Scientist: The target is a bacterial DUF1579 domain-containing protein, or possibly one domain of it.

Its sequence: MKTAEVLKEHSFLERLIGEWTVTAPEMSGDEPWTETVRSLHGIWWVAEGTGRMPDGKQGTSILTLGYNAAKGKYVGSWIGSMMDYMWVYDGELDASGNILDLYTTGPDFNSEGLADYREQIAFVDADHRTFISSVRQPDGAWKQFMEAHYTRKI

The starting minibinder, 82 residues long: GHARRARELFEEIMELARRIEENGANPDLKRELRELLRELWQEILEINDDDDDDDDDDDEPVFRYMFFFRIFLFPVWKIVNN

Co-folded model of the target and the binder:
């Protein structure tokens, strides 16, 4: 059985490995979430997030990312313990090599249908990255609605 | 400001969703929840709309509510749409 070949495009995903705290402006009563990222033999990267949900219960999320060389695209999925909807991504890295844009569809909170989303992973430096979500507007523009900061745990 | 209103709507939605979970849904409760969800979503989008308004006295961390949009809003969306 052939294993997938390790590619240079995997180097962006290697930078995610480690333990991270989701940092946010001060807010009474909430603990930050944490995320642990590990590699499956340099072919897939699995980011497991854990924390307390707004209802007080524990939540778990899993973001899986890889690079499909045959398609020339980053690919992945996001699942969470609070929902039965799997977010499926394809994506592309920018020219700087520091920004990965992931495209998906998901619930449109204005309707019963689906909307287009862009979710961006961007490195500020080796120990600080952002996760920024935008929703596609009727005029085709992207409107940001979420920005989370991840700081590498010492 | 929009951030304060969004937080108020989150709390209303949490309370209404709890009532539905405990007592069951009916068409009136679902309609109310759907309207709150749409209003909340509009407030979230307007927080990030840069039209030179400073948030007045509101330094509340909008990112924490925004970070939870999938985690919190999908279960509510599912109630109102199926």
């Amino acid at each position: 059985m052939k294993t997938a070949e390790v590619l240079k495009e995997h180097s962006f995903l290697e930078r995610l490995i480690g333990e991270w705290t989701v940092t946010a402006p001060e807010m009474s009563g909430d603990e930050p979430w944490t995320e642990t990222v590990r590699s499956l033999h340099g072919i897939w990267w699995v980011a497991e997030g854990t924390g307390r949900m707004p209802d007080g219960k524990q939540g778990t999320s899993i973001l899986t990312l890889g690079y499909n060389a045959a398609k020339g695209k980053y690919v992945g999925s996001w699942i969470g313990s609070m929902m039965d909807y799997m977010w499926v991504y394809d994506g592309e890295l920018d020219a700087s090599g520091n920004i990965l844009d992931l495209y998906t569809t998901g619930p449109d909170f204005n309707s019963e249908g689906l909307a287009d989303y862009r979710e961006q992973i961007a490195f500020v430096d080796a120990d600080h990255r952002t996760f920024i979500s935008s929703v596609r507007q009727p005029d085709g523009a992207w409107k940001q609605f979420m920005e989370a900061h991840y700081t590498r745990k010492i | 400001g929009h951030a304060r209103r969004a937080r108020e709507l989150f709390e209303e939605i949490m309370e209404l969703a709890r009532r539905i979970e405990e007592n069951g849904a009916n068409p009136d409760l679902k309609r109310e929840l759907r309207e709150l969800l749409r209003e909340l979503w509009q407030e979230i989008l307007e927080i990030n709309d840069d039209d030179d308004d400073d948030d007045d006295d509101d330094d509340e961390p909008v990112f924490r509510y925004m970070f939870f949009f999938r985690i919190f809003l999908f279960p509510v969306w599912k109630i109102v749409n199926n």

What is the site like?

Colleague: The target's strands present hydrophobic residues such as W33, W87, F145 and M146, along with acidic E119, while its loops contribute M27, M82, D84 and F109. All structures and binding effects here are computed, not measured.

Scientist: Call the best design so far the parent. Would you expect R to Q at binder position 64 to help engagement?

Colleague: No, predicted engagement seems unaffected. This loop arginine forms a salt bridge with target D30, whereas glutamine only grazes target F145, M146 and E147. The bridge appears dispensable, or new hydrogen bonds elsewhere compensate.

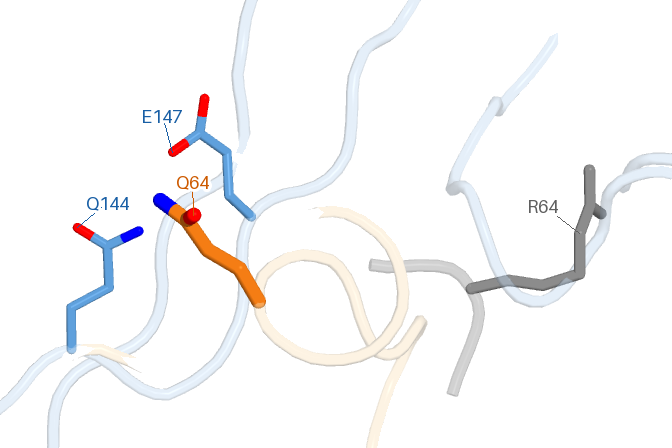
R to Q at position 64 near target Q144 and E147, with the old side chain overlaid in gray, the new in orange and target residues in blue. Each close-up shows one of several predicted models, with close polar atoms joined by dashes; only those that persist from model to model count as bonds in the text.

Scientist: Does the mutant with D to G at position 49 retain less affinity than the parent?

Colleague: No, it is predicted to retain about the same. The binder's loop gives up a salt bridge to target K143, apparently at little cost. The parent stays.

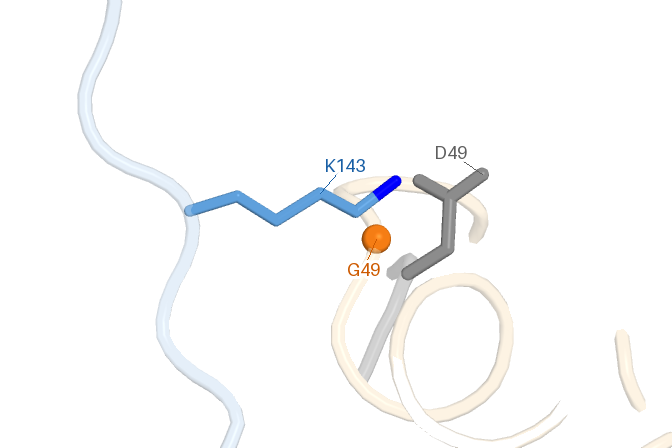
D to G at position 49, beside target K143.

Scientist: With I to V at position 71 and F to A at 72, does the binder become less sticky?

Colleague: No, about equally sticky in the prediction. Both smaller helix 3 residues keep their target partners: W33, M53 and M82 for valine, P54 for alanine. Neither substitution is kept.

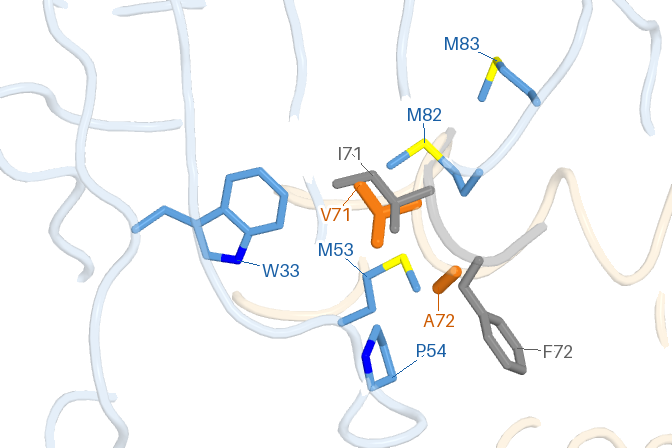
I to V at position 71 and F to A at 72, with target W33, M53, P54 and M82.

Scientist: What would you expect from M to L at position 66?

Colleague: Expect roughly unchanged binding. The loop methionine rests against target F145 and M146, while leucine just brushes M146, so that packing seems to add little in this parent.

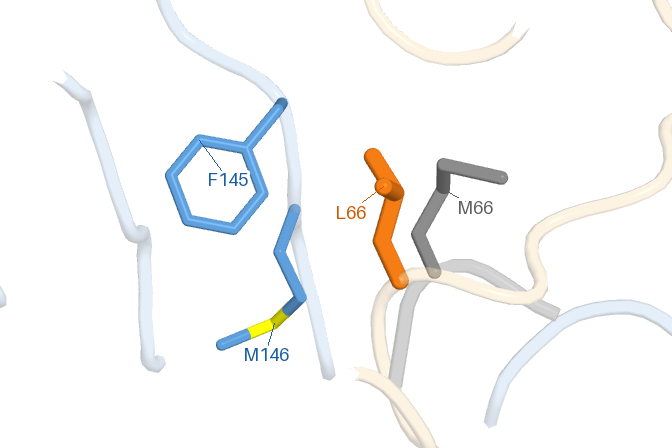
M to L at position 66, with target F145 and M146.

Scientist: Would F to P at position 69 be preferred over the parent?

Colleague: Yes, it is predicted to bind better, and becomes the parent. Phenylalanine contacts target F109 and F145; proline meets F145 and M146 as the binder shifts. Proline often suits the start of a helix, so it may steady helix 3 in a better position.

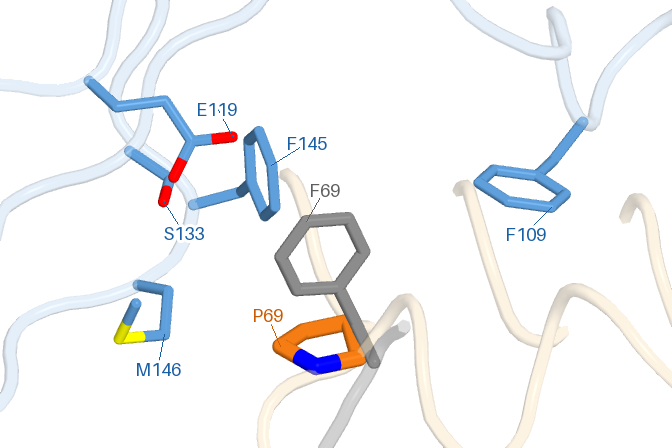
F to P at position 69, with target F109, F145 and M146.

Scientist: Up, down, or flat: binding after N to Y at position 48, I to A at 71 and F to Y at 74?

Colleague: Up, by prediction, and all three carry forward. Where the loop asparagine makes only glancing contact, tyrosine lies against target E26 and Q144 through E147, hydrogen bonding to the E147 backbone. Binder Y74 keeps its packing against target M83, Y85 and P107 and adds a hydrogen bond to D84. Binder A71 retains only target M82. The pose shifts too, so this mutant alone cannot assign credit.

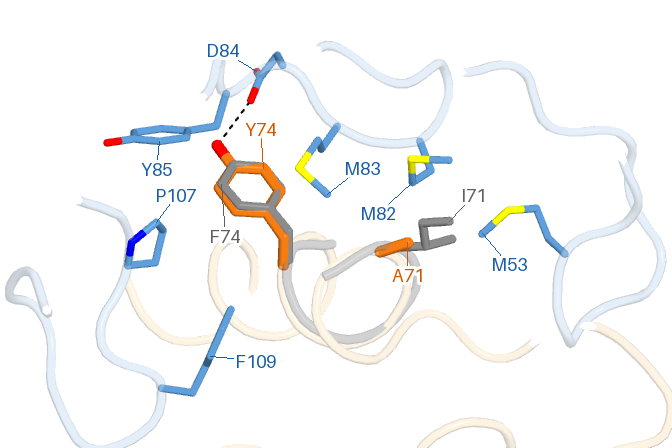
F to Y at position 74 and I to A at 71, with target M82, M83, D84, Y85 and P107.

Scientist: Would you expect Y to F at position 65 to help?

Colleague: No, modelled engagement is about the same. Either ring in this loop reaches target R52, M53 and P54. Phenylalanine loses target E31 and G56 but gains a backbone hydrogen bond with W33, so the hydroxyl looks optional.

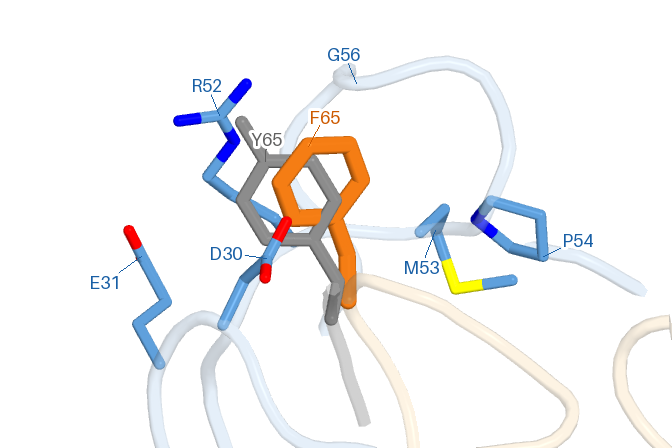
Y to F at position 65, with target E31, R52, M53 and P54.

Scientist: Does Q to N at position 42 leave less affinity?

Colleague: No, predicted affinity holds level. The helix 2 glutamine has no consistent partner, and asparagine hydrogen bonds to target N110, perhaps merely replacing a bond to water. The parent stands.

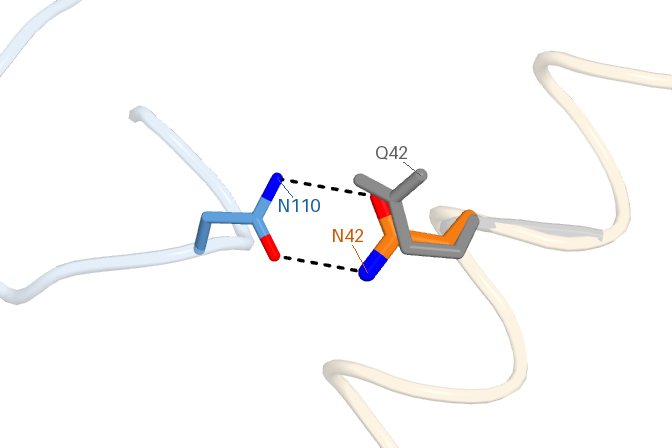
Q to N at position 42, beside target N110.

Scientist: With Y back to N at position 48, does the binder become less sticky?

Colleague: Yes, it is predicted to be less sticky. Asparagine loses target E26 and E147 and only skims Q144 through M146. This lone reversal isolates the tyrosine's value, which probably comes from its broad packing and hydrogen bond.

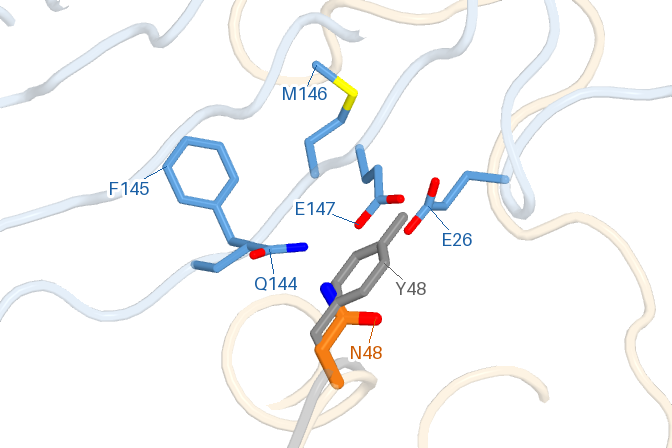
Y to N at position 48, with target E26 and Q144 through E147.

Scientist: What would you expect from W to M at position 41?

Colleague: Expect weaker binding. From helix 2, tryptophan spans target F109, V135 and F145, while methionine reaches just F109 and N110. A slim, flexible chain apparently cannot cover this hydrophobic patch as the large ring does.

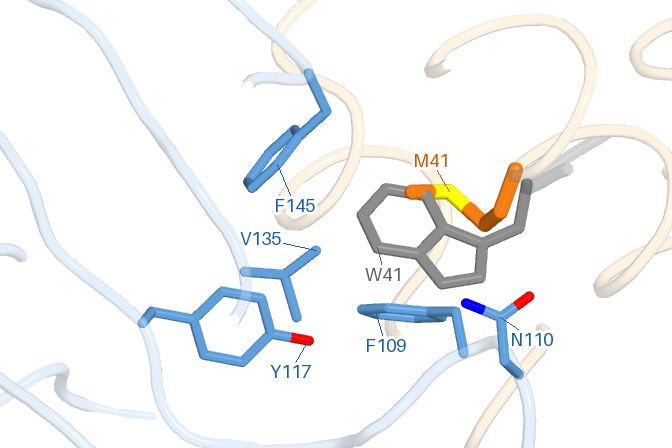
W to M at position 41, with target F109, N110, V135 and F145.

Scientist: Would a mutant with Y to A at position 48, L to A at 73 and Y to A at 74 be preferred?

Colleague: No, the parent is predicted to bind far better. The mutant cannot be placed reliably, so its contacts are unknown. It removes both tyrosine rings and the leucine that meets target F109, plausibly stripping too much packing at once.

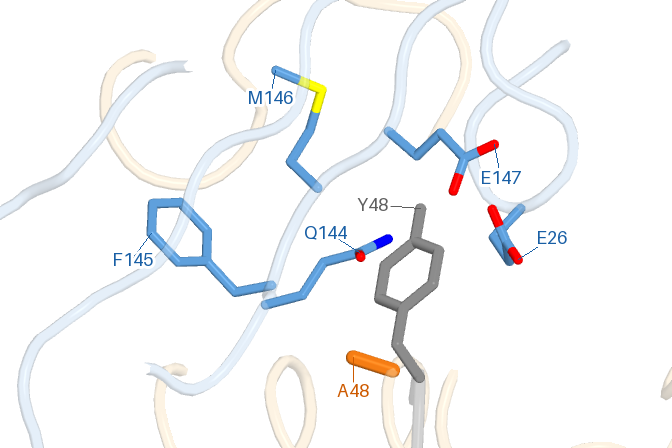
Y to A at position 48, with target E26 and Q144 through E147.

Scientist: Up, down, or flat: R to E at position 38, I to L at 44 and R to Y at 70?

Colleague: Sharply down, in the prediction. Binder R70 lies among the target's aromatic rings, forming a salt bridge with E119 and a hydrogen bond with S133. Tyrosine keeps some packing but neither polar link. In helix 2, glutamate loses the hydrogen bond to target N110's backbone, and leucine scarcely reaches target F145. The lost charge pairing is a plausible cause, though not isolated.

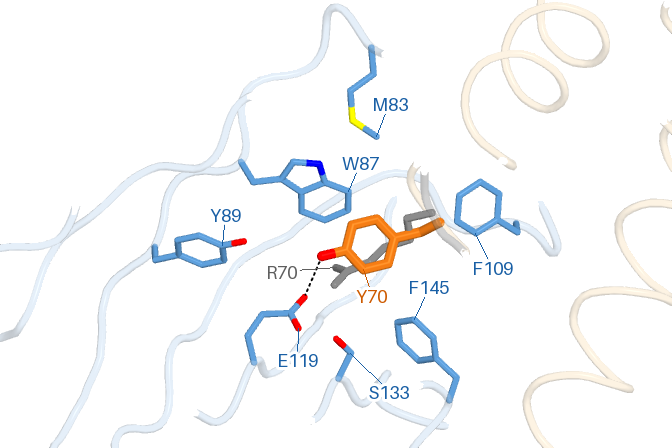
R to Y at position 70, with target W87, F109, E119 and S133.

Scientist: Would you expect Y to N at position 48, L to I at 73 and P to I at 75 to help?

Colleague: No, they are predicted to hinder engagement greatly. Asparagine holds only target Q144, while binder I73 and I75 meet target F109 and M82, respectively. Helix 2 also loses contacts with target N110 and F145. The drop exceeds that from the asparagine alone, suggesting the helix 3 substitutions add harm.

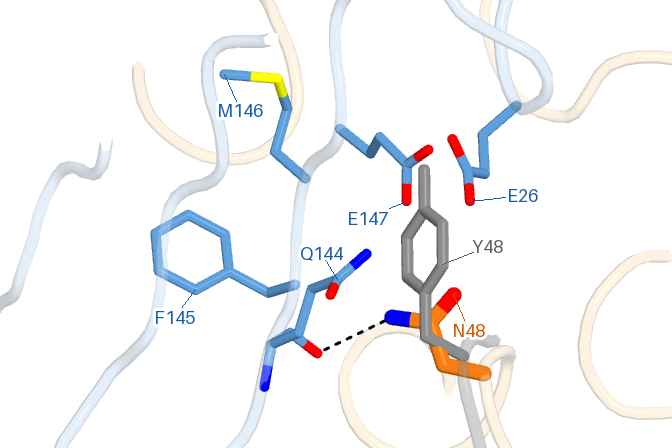
Y to N at position 48, with target E26 and Q144 through E147.

Scientist: Does the mutant with F to L at position 63, M to L at 66 and R to K at 70 retain less affinity?

Colleague: Yes, it is predicted to retain less. Position 63 loses backbone hydrogen bonds with target M27 and G29. Position 66, which in this parent touches target V22 through A24 and W33, loses steady contact. Lysine preserves the bridge to target E119 but not the bond to S133. Any of these could contribute.

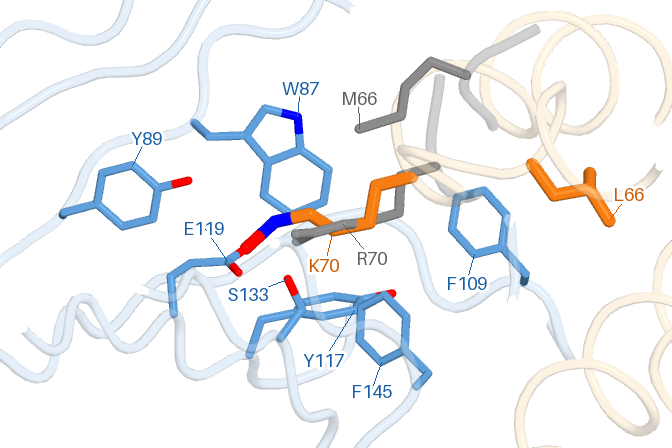
R to K at position 70 and M to L at 66, with target W87, Y117, E119 and S133.

Scientist: With F to L at position 68, does the binder become less sticky?

Colleague: No, about equally sticky as modelled. This loop position trades target W33 for W78. Meanwhile binder R70 loses some packing and switches its hydrogen bond from target S133 to Y89, so that bond seems replaceable.

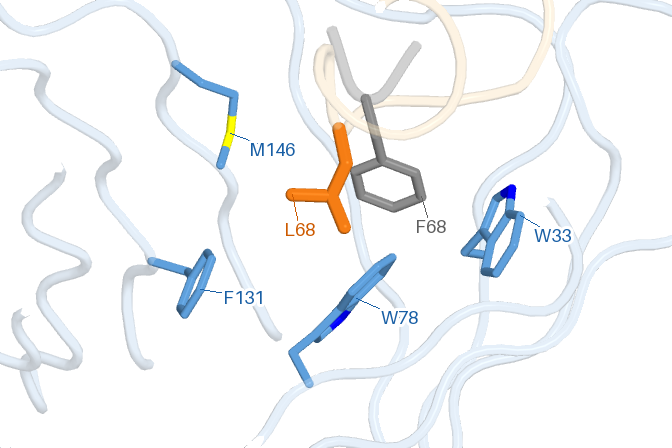
F to L at position 68, with target W33 and W78.

Scientist: What would you expect from L to I at position 37?

Colleague: Expect roughly unchanged binding. Isoleucine in helix 2 settles against target F109, which leucine hardly reaches, but the extra contact brings no evident benefit. The parent remains.

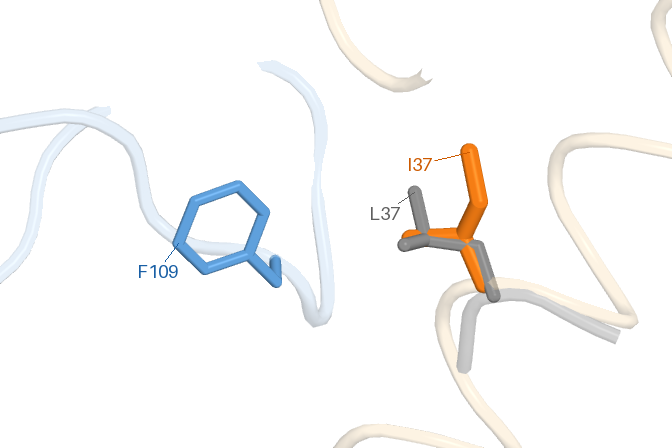
L to I at position 37, beside target F109.

Scientist: Would E to R at position 60 with F to E at 68 be preferred?

Colleague: Yes, it is predicted to bind better, and both are kept. Their own contacts don't explain why: position 60 has no steady partner either way, and position 68 exchanges packing against target W33 for faint contact with S133, F145 and M146. Nearby, binder V62 gains target M27 and binder R64 bridges to target D30, so the loop may settle more favorably.

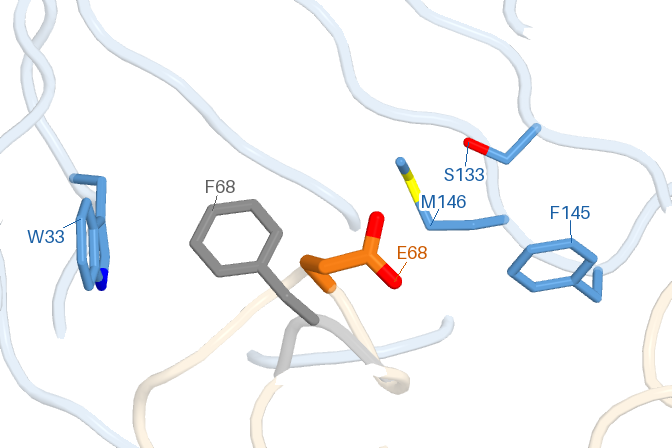
F to E at position 68, with target W33, S133, F145 and M146.

Scientist: Which design is best overall?

Colleague: That one, with a confidently modelled interface and far better predicted binding than the start. It carries N to Y at position 48, E to R at 60, F to E at 68, F to P at 69, I to A at 71 and F to Y at 74.

Its sequence: GHARRARELFEEIMELARRIEENGANPDLKRELRELLRELWQEILEIYDDDDDDDDDDDRPVFRYMFEPRAFLYPVWKIVNN

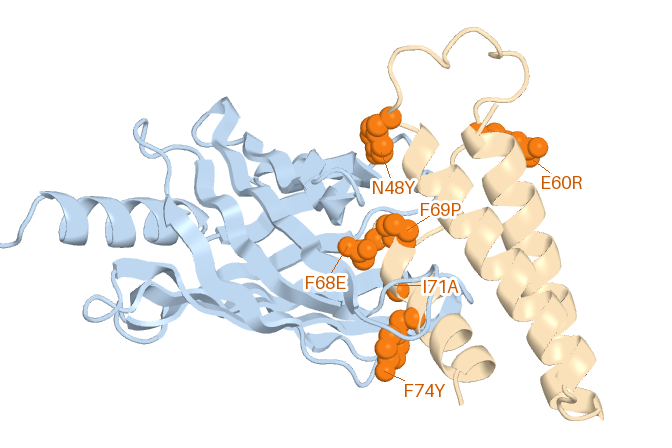
The final complex, with the target pale blue, the binder pale orange and side chains that differ from the start as orange spheres.

Scientist: So what does this target want from a binder?

Colleague: The predictions favor large aromatics at binder positions 41 and 48: tryptophan across target F109, V135 and F145, and tyrosine along target Q144 through E147. They also favor proline at 69, where helix 3 begins. Single substitutions support all three.

Combined substitutions suggest, less firmly, arginine at 70 to pair with target E119, tyrosine at 74 to pack and reach target D84, and leucine at 73 against target F109. They also favor keeping binder F63 and M66 in the loop and adopting R60 and E68 together. Binder W77 meets the target loop around F109, but its importance is untested.

Bulk seems unnecessary at binder positions 68 and 71, and an extra contact at 37 or 42 brings no predicted gain. The predictions argue against shrinking the aromatic anchors, or disturbing binder R70 along with its supporting contacts.